Biochemist: The target is an Spx/MgsR family RNA polymerase-binding regulatory protein from the PVC group: MDSTLYVIDHCTTCKKGVEFLKVHNIGYKKVSLKEKAPTLLELSSMLEFVKGDVKKLFNTSGLLYKEMNLKDKLMSMSQDEKLILLSREGMLVKRPFLLTKKGGLVGFKEKEWSSLLQSLLK

The starting nanobody, numbered sequentially along its chain, is: QVQLQESGGGLVQPGGSLRLSCAASGSVSRIVEVGWYRQAPGKQREQVATIIGDVYIKYADSVKGRFTISRDNAKNTVYLQMNSLKPEDTAVYYCNAVQLGPRGRERDSWGQGTQVTVSS

Modelled complex:
Amino acid sequence: MDSTLYVIDHCTTCKKGVEFLKVHNIGYKKVSLKEKAPTLLELSSMLEFVKGDVKKLFNTSGLLYKEMNLKDKLMSMSQDEKLILLSREGMLVKRPFLLTKKGGLVGFKEKEWSSLLQSLLK
Amino acid sequence: QVQLQESGGGLVQPGGSLRLSCAASGSVSRIVEVGWYRQAPGKQREQVATIIGDVYIKYADSVKGRFTISRDNAKNTVYLQMNSLKPEDTAVYYCNAVQLGPRGRERDSWGQGTQVTVSS
């Protein structure tokens, strides 16, 4: 029922997402991506919210993404394989990763987060 | 739905090598992760090596540098090259495949297992 926010400690954009939810009194469960990646169901839901653009779910500027050379390799992977990979390695997931009953967002952009807030408040 | 057939196990001396094979047949669609697990007598089954899309490979710490997982996509076969074998590697080795089912649920398939014994 409540919103879920996946984050990493010491992440500046994640801190902006946490502060946004706290200032607006939005209840949420905070989960560390170092401890637990989003489930396949959560990733599938977020994929719909990003209109099927699975690359948006990846932390493309991240060290692990670059070390695995995913820029060149994602095109050879199926969508199912990409979702499984994200479910196995939370450090590849774009953060902050916010799921609510009204929508989901990856990365912090104040306009997008404000629009989602309006939906949550009716 | 997926049938997994392991081969290549046997008895080998310490320091020796073996190559395990796992051939997948039947309903092989939407296999997204394959790998090797092992179980020694009296112990829990543990991950040895897994691979997703020829891109993401994860090894147990105890086998890093000695074991190599690889795939032949044309044959729907995954291999485990095991070098520098130790008595502690003695176990039944199981092939595993993960498929995505309806609504993104994971389904695991397991082979029957192949015995690897490392002994003088």

Structural biologist: However plausible they sound, all the structures and binding effects here are computed, not measured.

Biochemist: Would you expect V55E to loosen the nanobody's hold on the target?

Structural biologist: Yes, the predicted hold loosens. Val55 in the binder's CDR2 rests against the target's Lys73 and Met77, whereas glutamate keeps only Lys73, without forming a salt bridge. A bridge appears between binder Lys58 and target Glu89, but apparently cannot make up for the lost hydrophobic contact. The starting design remains the current lead.

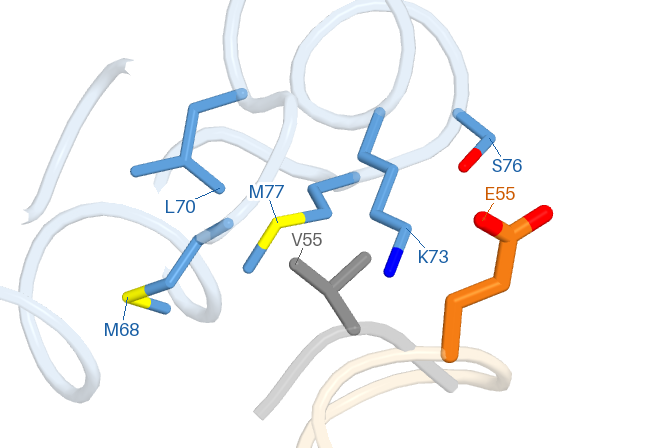
V55E near target Lys73 and Met77, with the old side chain gray, the new one orange and target residues blue. Throughout, dashed lines are the polar contacts of just the one model drawn; a bond that most other predictions lack is treated as absent in the text.

Biochemist: Tighter or looser binding after I52L, Y56N, G104V and E106A together?

Structural biologist: Looser, the predictions say. In CDR2, Leu52 preserves isoleucine's contacts with target Glu81, Ile84 and Leu85. Asn56 still meets target Met68 and Leu85 but loses tyrosine's hydrogen bond to Glu89. In CDR3, Val104 only grazes the target, and Ala106 gives up glutamate's salt bridge to target Arg88. Those lost polar links are likely causes, though no swap is isolated.

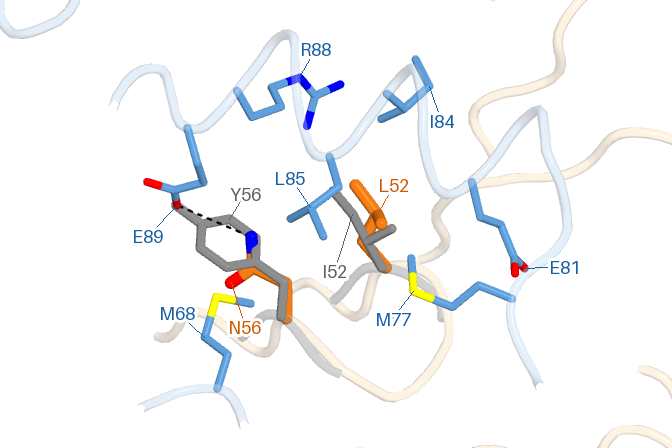
I52L and Y56N beside target Met68, Ile84, Leu85 and Glu89.

Biochemist: R30N, I57P, G101N and R105E: good idea or bad idea for binding?

Structural biologist: Neither, really. Predicted binding holds about steady, so the current lead stays. In CDR1, Arg30's salt bridge to target Asp80 becomes a hydrogen bond from asparagine, which may be an adequate substitute. The other swapped positions make no lasting target contact before or after.

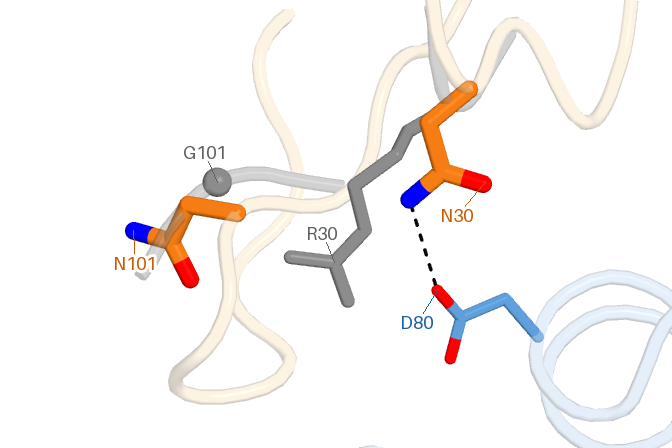
R30N and G101N with target Asp80.

Biochemist: My colleague thinks the variant with I52V, V55L, Y56T and E106H binds more poorly than the current lead. Is that true?

Structural biologist: Yes, it is predicted to bind far more poorly. Each swap sheds something on the target: Val52 loses Leu85, Leu55 loses Met77, Thr56 loses Glu89, and His106 loses Ile84 and the Arg88 salt bridge. The damage may be cumulative. Even leucine, though hydrophobic, fails to reproduce valine's fit.

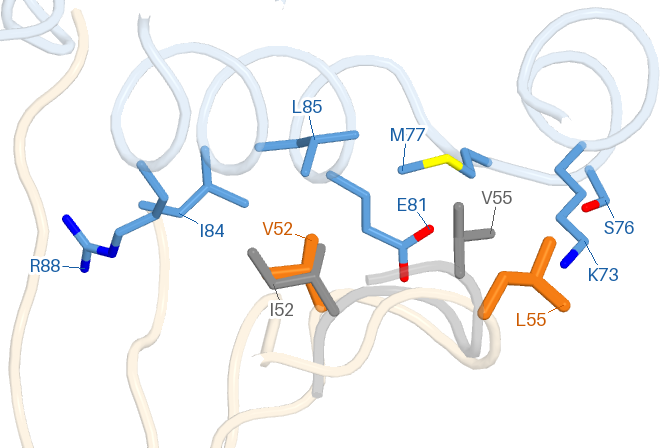
I52V and V55L near target Lys73, Met77, Ile84 and Leu85.

Biochemist: Is L100R an improvement over the current lead?

Structural biologist: Yes, a predicted improvement, and it becomes the current lead. Leu100 in CDR3 lies against target Asp80 and Ile84. Arginine leaves Ile84 but reaches Leu40 and Leu83, hydrogen-bonds to Ser44 and forms a salt bridge with Asp80. Its long stem and charged tip seem to suit this mixed helical surface. Binder Gly104 also gains a backbone-to-backbone hydrogen bond with target Leu41.

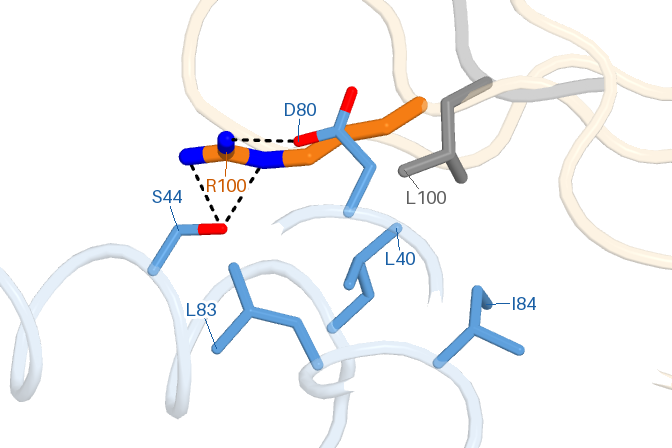
L100R among target Leu40, Ser44, Asp80, Leu83 and Ile84.

Biochemist: Would you expect I57P to loosen that lead's hold?

Structural biologist: Yes, it loosens in the model. Neither residue at this CDR2 position steadily touches the target, and binder Lys58 even gains its bridge to target Glu89, so the contacts don't explain it. Proline might strain the loop, although the earlier group containing it came out level.

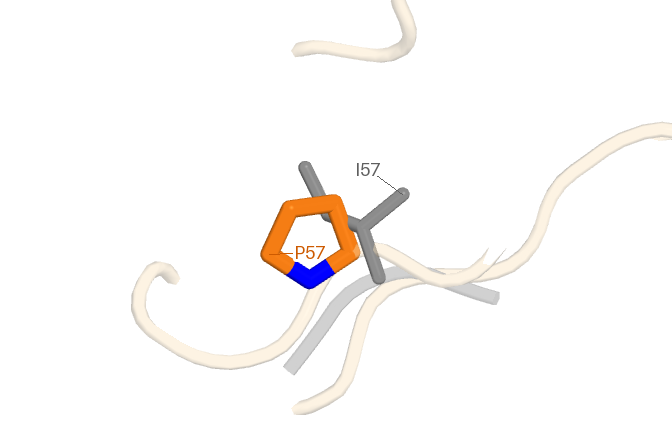
I57P, with no target residue close enough to be drawn.

Biochemist: Tighter or looser after G53S, G104T, R105Y and E106R?

Structural biologist: Much looser, as modelled. Binder Ser53 adds a hydrogen bond to target Glu81, and Tyr105 settles against target Leu40, Leu41 and Ser44. But Thr104 loses the backbone bond to Leu41, and Arg106 puts a positive charge beside target Arg88, where glutamate had paired with it. Repulsion is a plausible culprit, though the swaps can't be separated.

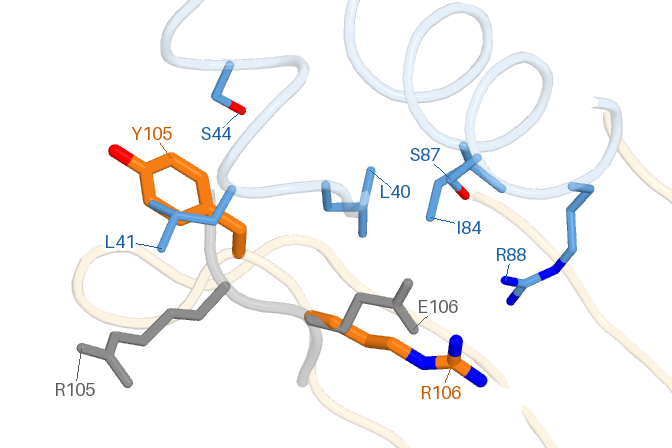
E106R and R105Y near target Leu40, Leu41, Ser44 and Arg88.

Biochemist: G104M alone: good idea or bad idea?

Structural biologist: Neither. Computed binding is about level, and the current lead keeps glycine. Methionine replaces the backbone bond with side-chain packing against target Leu40, Leu41 and Ser44. Meanwhile binder Arg100 loses Leu40, Ser44 and Leu83. The two long side chains seem to compete for one patch, cancelling any gain.

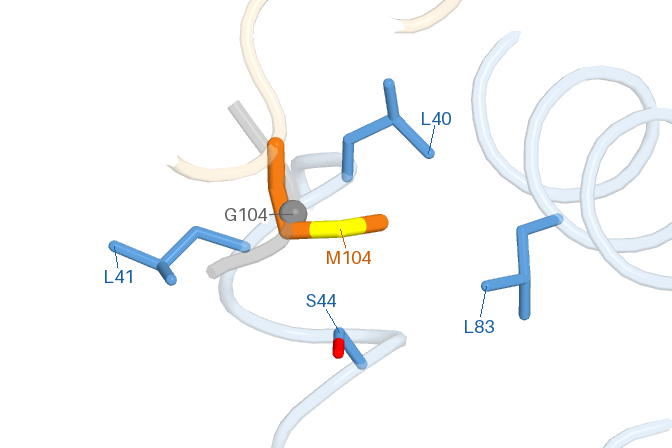
G104M with target Leu40, Leu41, Ser44 and Leu83.

Biochemist: My colleague suspects that E33D, I52T, R100H and E106D together weaken binding. Your opinion?

Structural biologist: The predictions agree, by a wide margin. No reliable bound arrangement emerges, so I can't describe new contacts. Binder Glu33 and Glu106 both paired with target Arg88, and aspartate keeps their charge with less reach. Threonine makes position 52 more polar, and histidine lacks Arg100's length and dependable charge. Any of these could contribute.

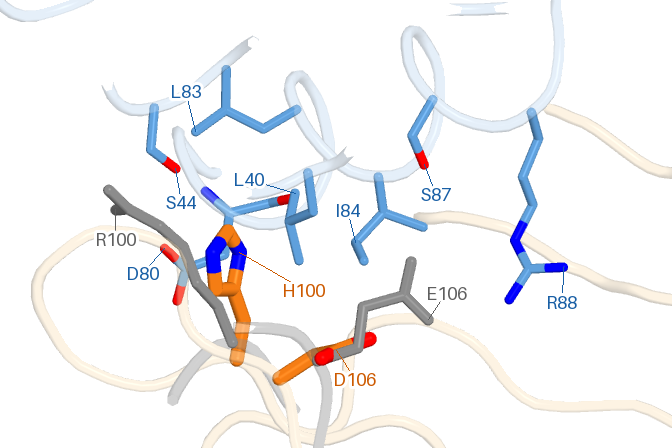
R100H and E106D with target Leu40, Asp80, Ile84 and Arg88.

Biochemist: Does the variant with G53N, Y56F, R103K and E106G improve on the current lead?

Structural biologist: No, it's a large predicted step backward. Binder Asn53 gains hydrogen bonds to target Glu81 and the Ser76 backbone, while Lys103, like arginine, hardly reaches the target. Phe56 retains Met68 and Leu85 but lacks the hydroxyl that bonded to Glu89. Gly106 abandons Ile84 and Arg88, and Gly104's backbone bond disappears. The new bonds apparently don't cover those losses.

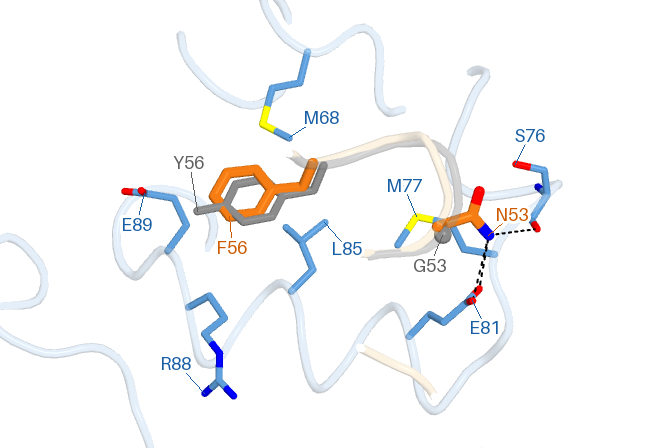
Y56F and G53N near target Met68, Ser76, Glu81, Leu85 and Glu89.

Biochemist: Would you expect V32H, E33D, V55F and R100S to loosen the hold?

Structural biologist: Yes, the modelled hold loosens greatly. In CDR1, His32 keeps target Ile84 but loses valine's contacts with Asp80 and Glu81, while Asp33 still bridges to Arg88. Ser100 is too short to replace arginine's network. Phe55 trades target Lys73 for Leu85, and the unchanged binder Ile52 shifts off Glu81, Ile84 and Leu85 toward Arg88, suggesting that the central packing is disturbed.

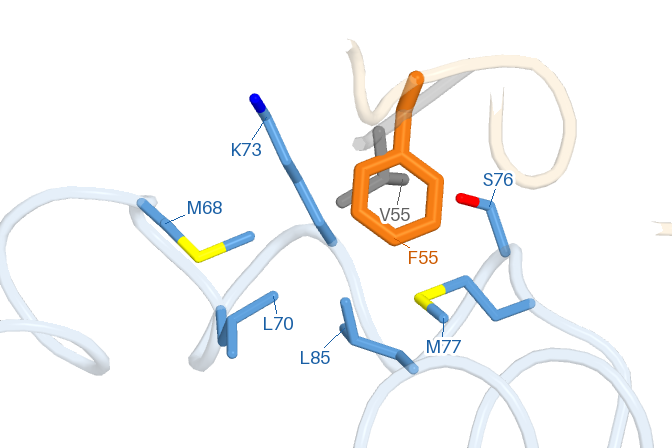
V55F among target Met68, Lys73, Met77 and Leu85.

Biochemist: Tighter or looser after R30E, V55A, R103L and E106V?

Structural biologist: Far looser, by prediction. Binder Glu30 loses the bridge to target Asp80, whose charge it now shares. Ala55 gains a backbone hydrogen bond to target Lys73 but loses Met77, and Leu103 stays peripheral. Val106 only brushes Leu40 and Ile84 and cannot pair with Arg88. With Gly104's backbone bond gone too, several losses probably add up.

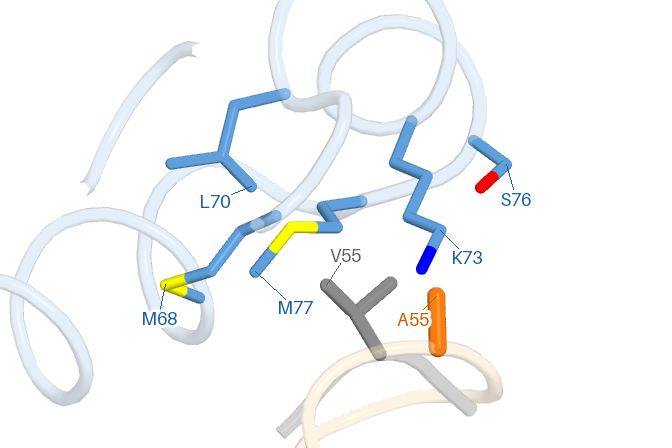
V55A near target Lys73 and Met77.

Biochemist: R100L, R103G, G104M and D108H: good idea or bad idea?

Structural biologist: Good idea. Predicted affinity rises, and this becomes the current lead. Restoring Leu100 sacrifices arginine's polar bonds but keeps contact with target Leu40 and Asp80, while Met104 covers Leu40 and Ser44. Gly103 hardly touches the target, and position 108 has no steady contact either way. Binder Val55 gains target Leu70, and Ile52 loses Glu81. Methionine was neutral beside Arg100, so perhaps leucine is a better neighbour for it, but the other swaps could matter too.

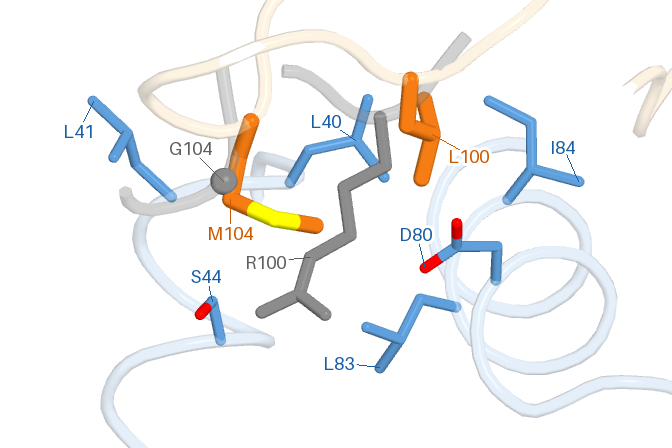
R100L and G104M with target Leu40, Ser44 and Asp80.

Biochemist: My colleague thinks L100Q binds more poorly than this lead. Is that so?

Structural biologist: Yes, so the model predicts. Glutamine stays against target Asp80 but loses Leu40. It offers neither leucine's hydrophobic surface nor arginine's reach and charge, which may explain why those suit the position better.

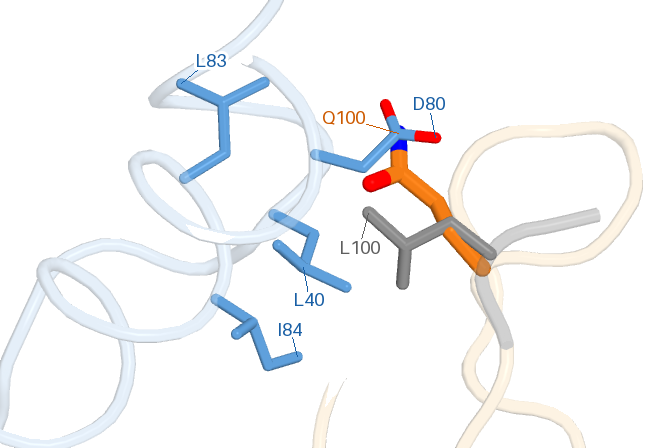
L100Q near target Leu40 and Asp80.

Biochemist: Is V32Y an improvement over the current lead?

Structural biologist: No, it's a predicted step backward. Tyrosine retains valine's contacts with target Asp80, Glu81 and Ile84 and adds a hydrogen bond to Asp80. However, binder Leu100 loses target Leu40, and binder Glu106 loses Ile84. The bulky ring may nudge CDR3 out of position.

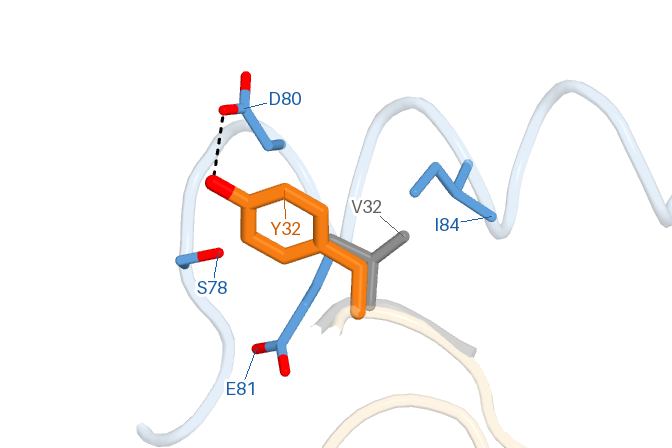
V32Y beside target Asp80, Glu81 and Ile84.

Biochemist: Which design comes out best overall?

Structural biologist: The one carrying R103G, G104M and D108H, with position 100 back at its original leucine. It has a confidently modelled interface and far better predicted binding than the start: QVQLQESGGGLVQPGGSLRLSCAASGSVSRIVEVGWYRQAPGKQREQVATIIGDVYIKYADSVKGRFTISRDNAKNTVYLQMNSLKPEDTAVYYCNAVQLGPGMRERHSWGQGTQVTVSS

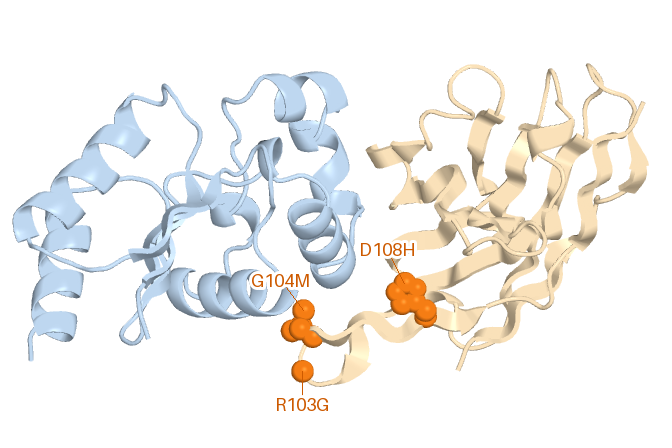
The final complex, with the target pale blue, the binder pale orange and side chains that differ from the start as orange spheres.

Biochemist: So what does this target want from a binder?

Structural biologist: The predictions favor compact hydrophobic side chains, the binder's Val32 and Ile52, against the target helix bearing Ile84 and Leu85. Binder Val55 fits the patch formed by target Met68, Leu70, Lys73 and Met77, with Tyr56 spanning Met68, Leu85, Arg88 and Glu89. Target Arg88 pairs with binder Glu33 and Glu106. Every variant replacing Glu106 fares worse, although each carries other swaps too.

Near target Leu40, Ser44 and Asp80, the predictions favor either binder Arg100 with Gly104 or, better in the final CDR3, Leu100 with Met104. They argue against bulk at binder position 32, a negative charge at 55, glutamine at 100, proline at 57 on its own and, probably, a positive charge facing target Arg88. Above all, they favor preserving the existing packing and the salt bridges to Arg88 over adding a hydrogen bond at their expense.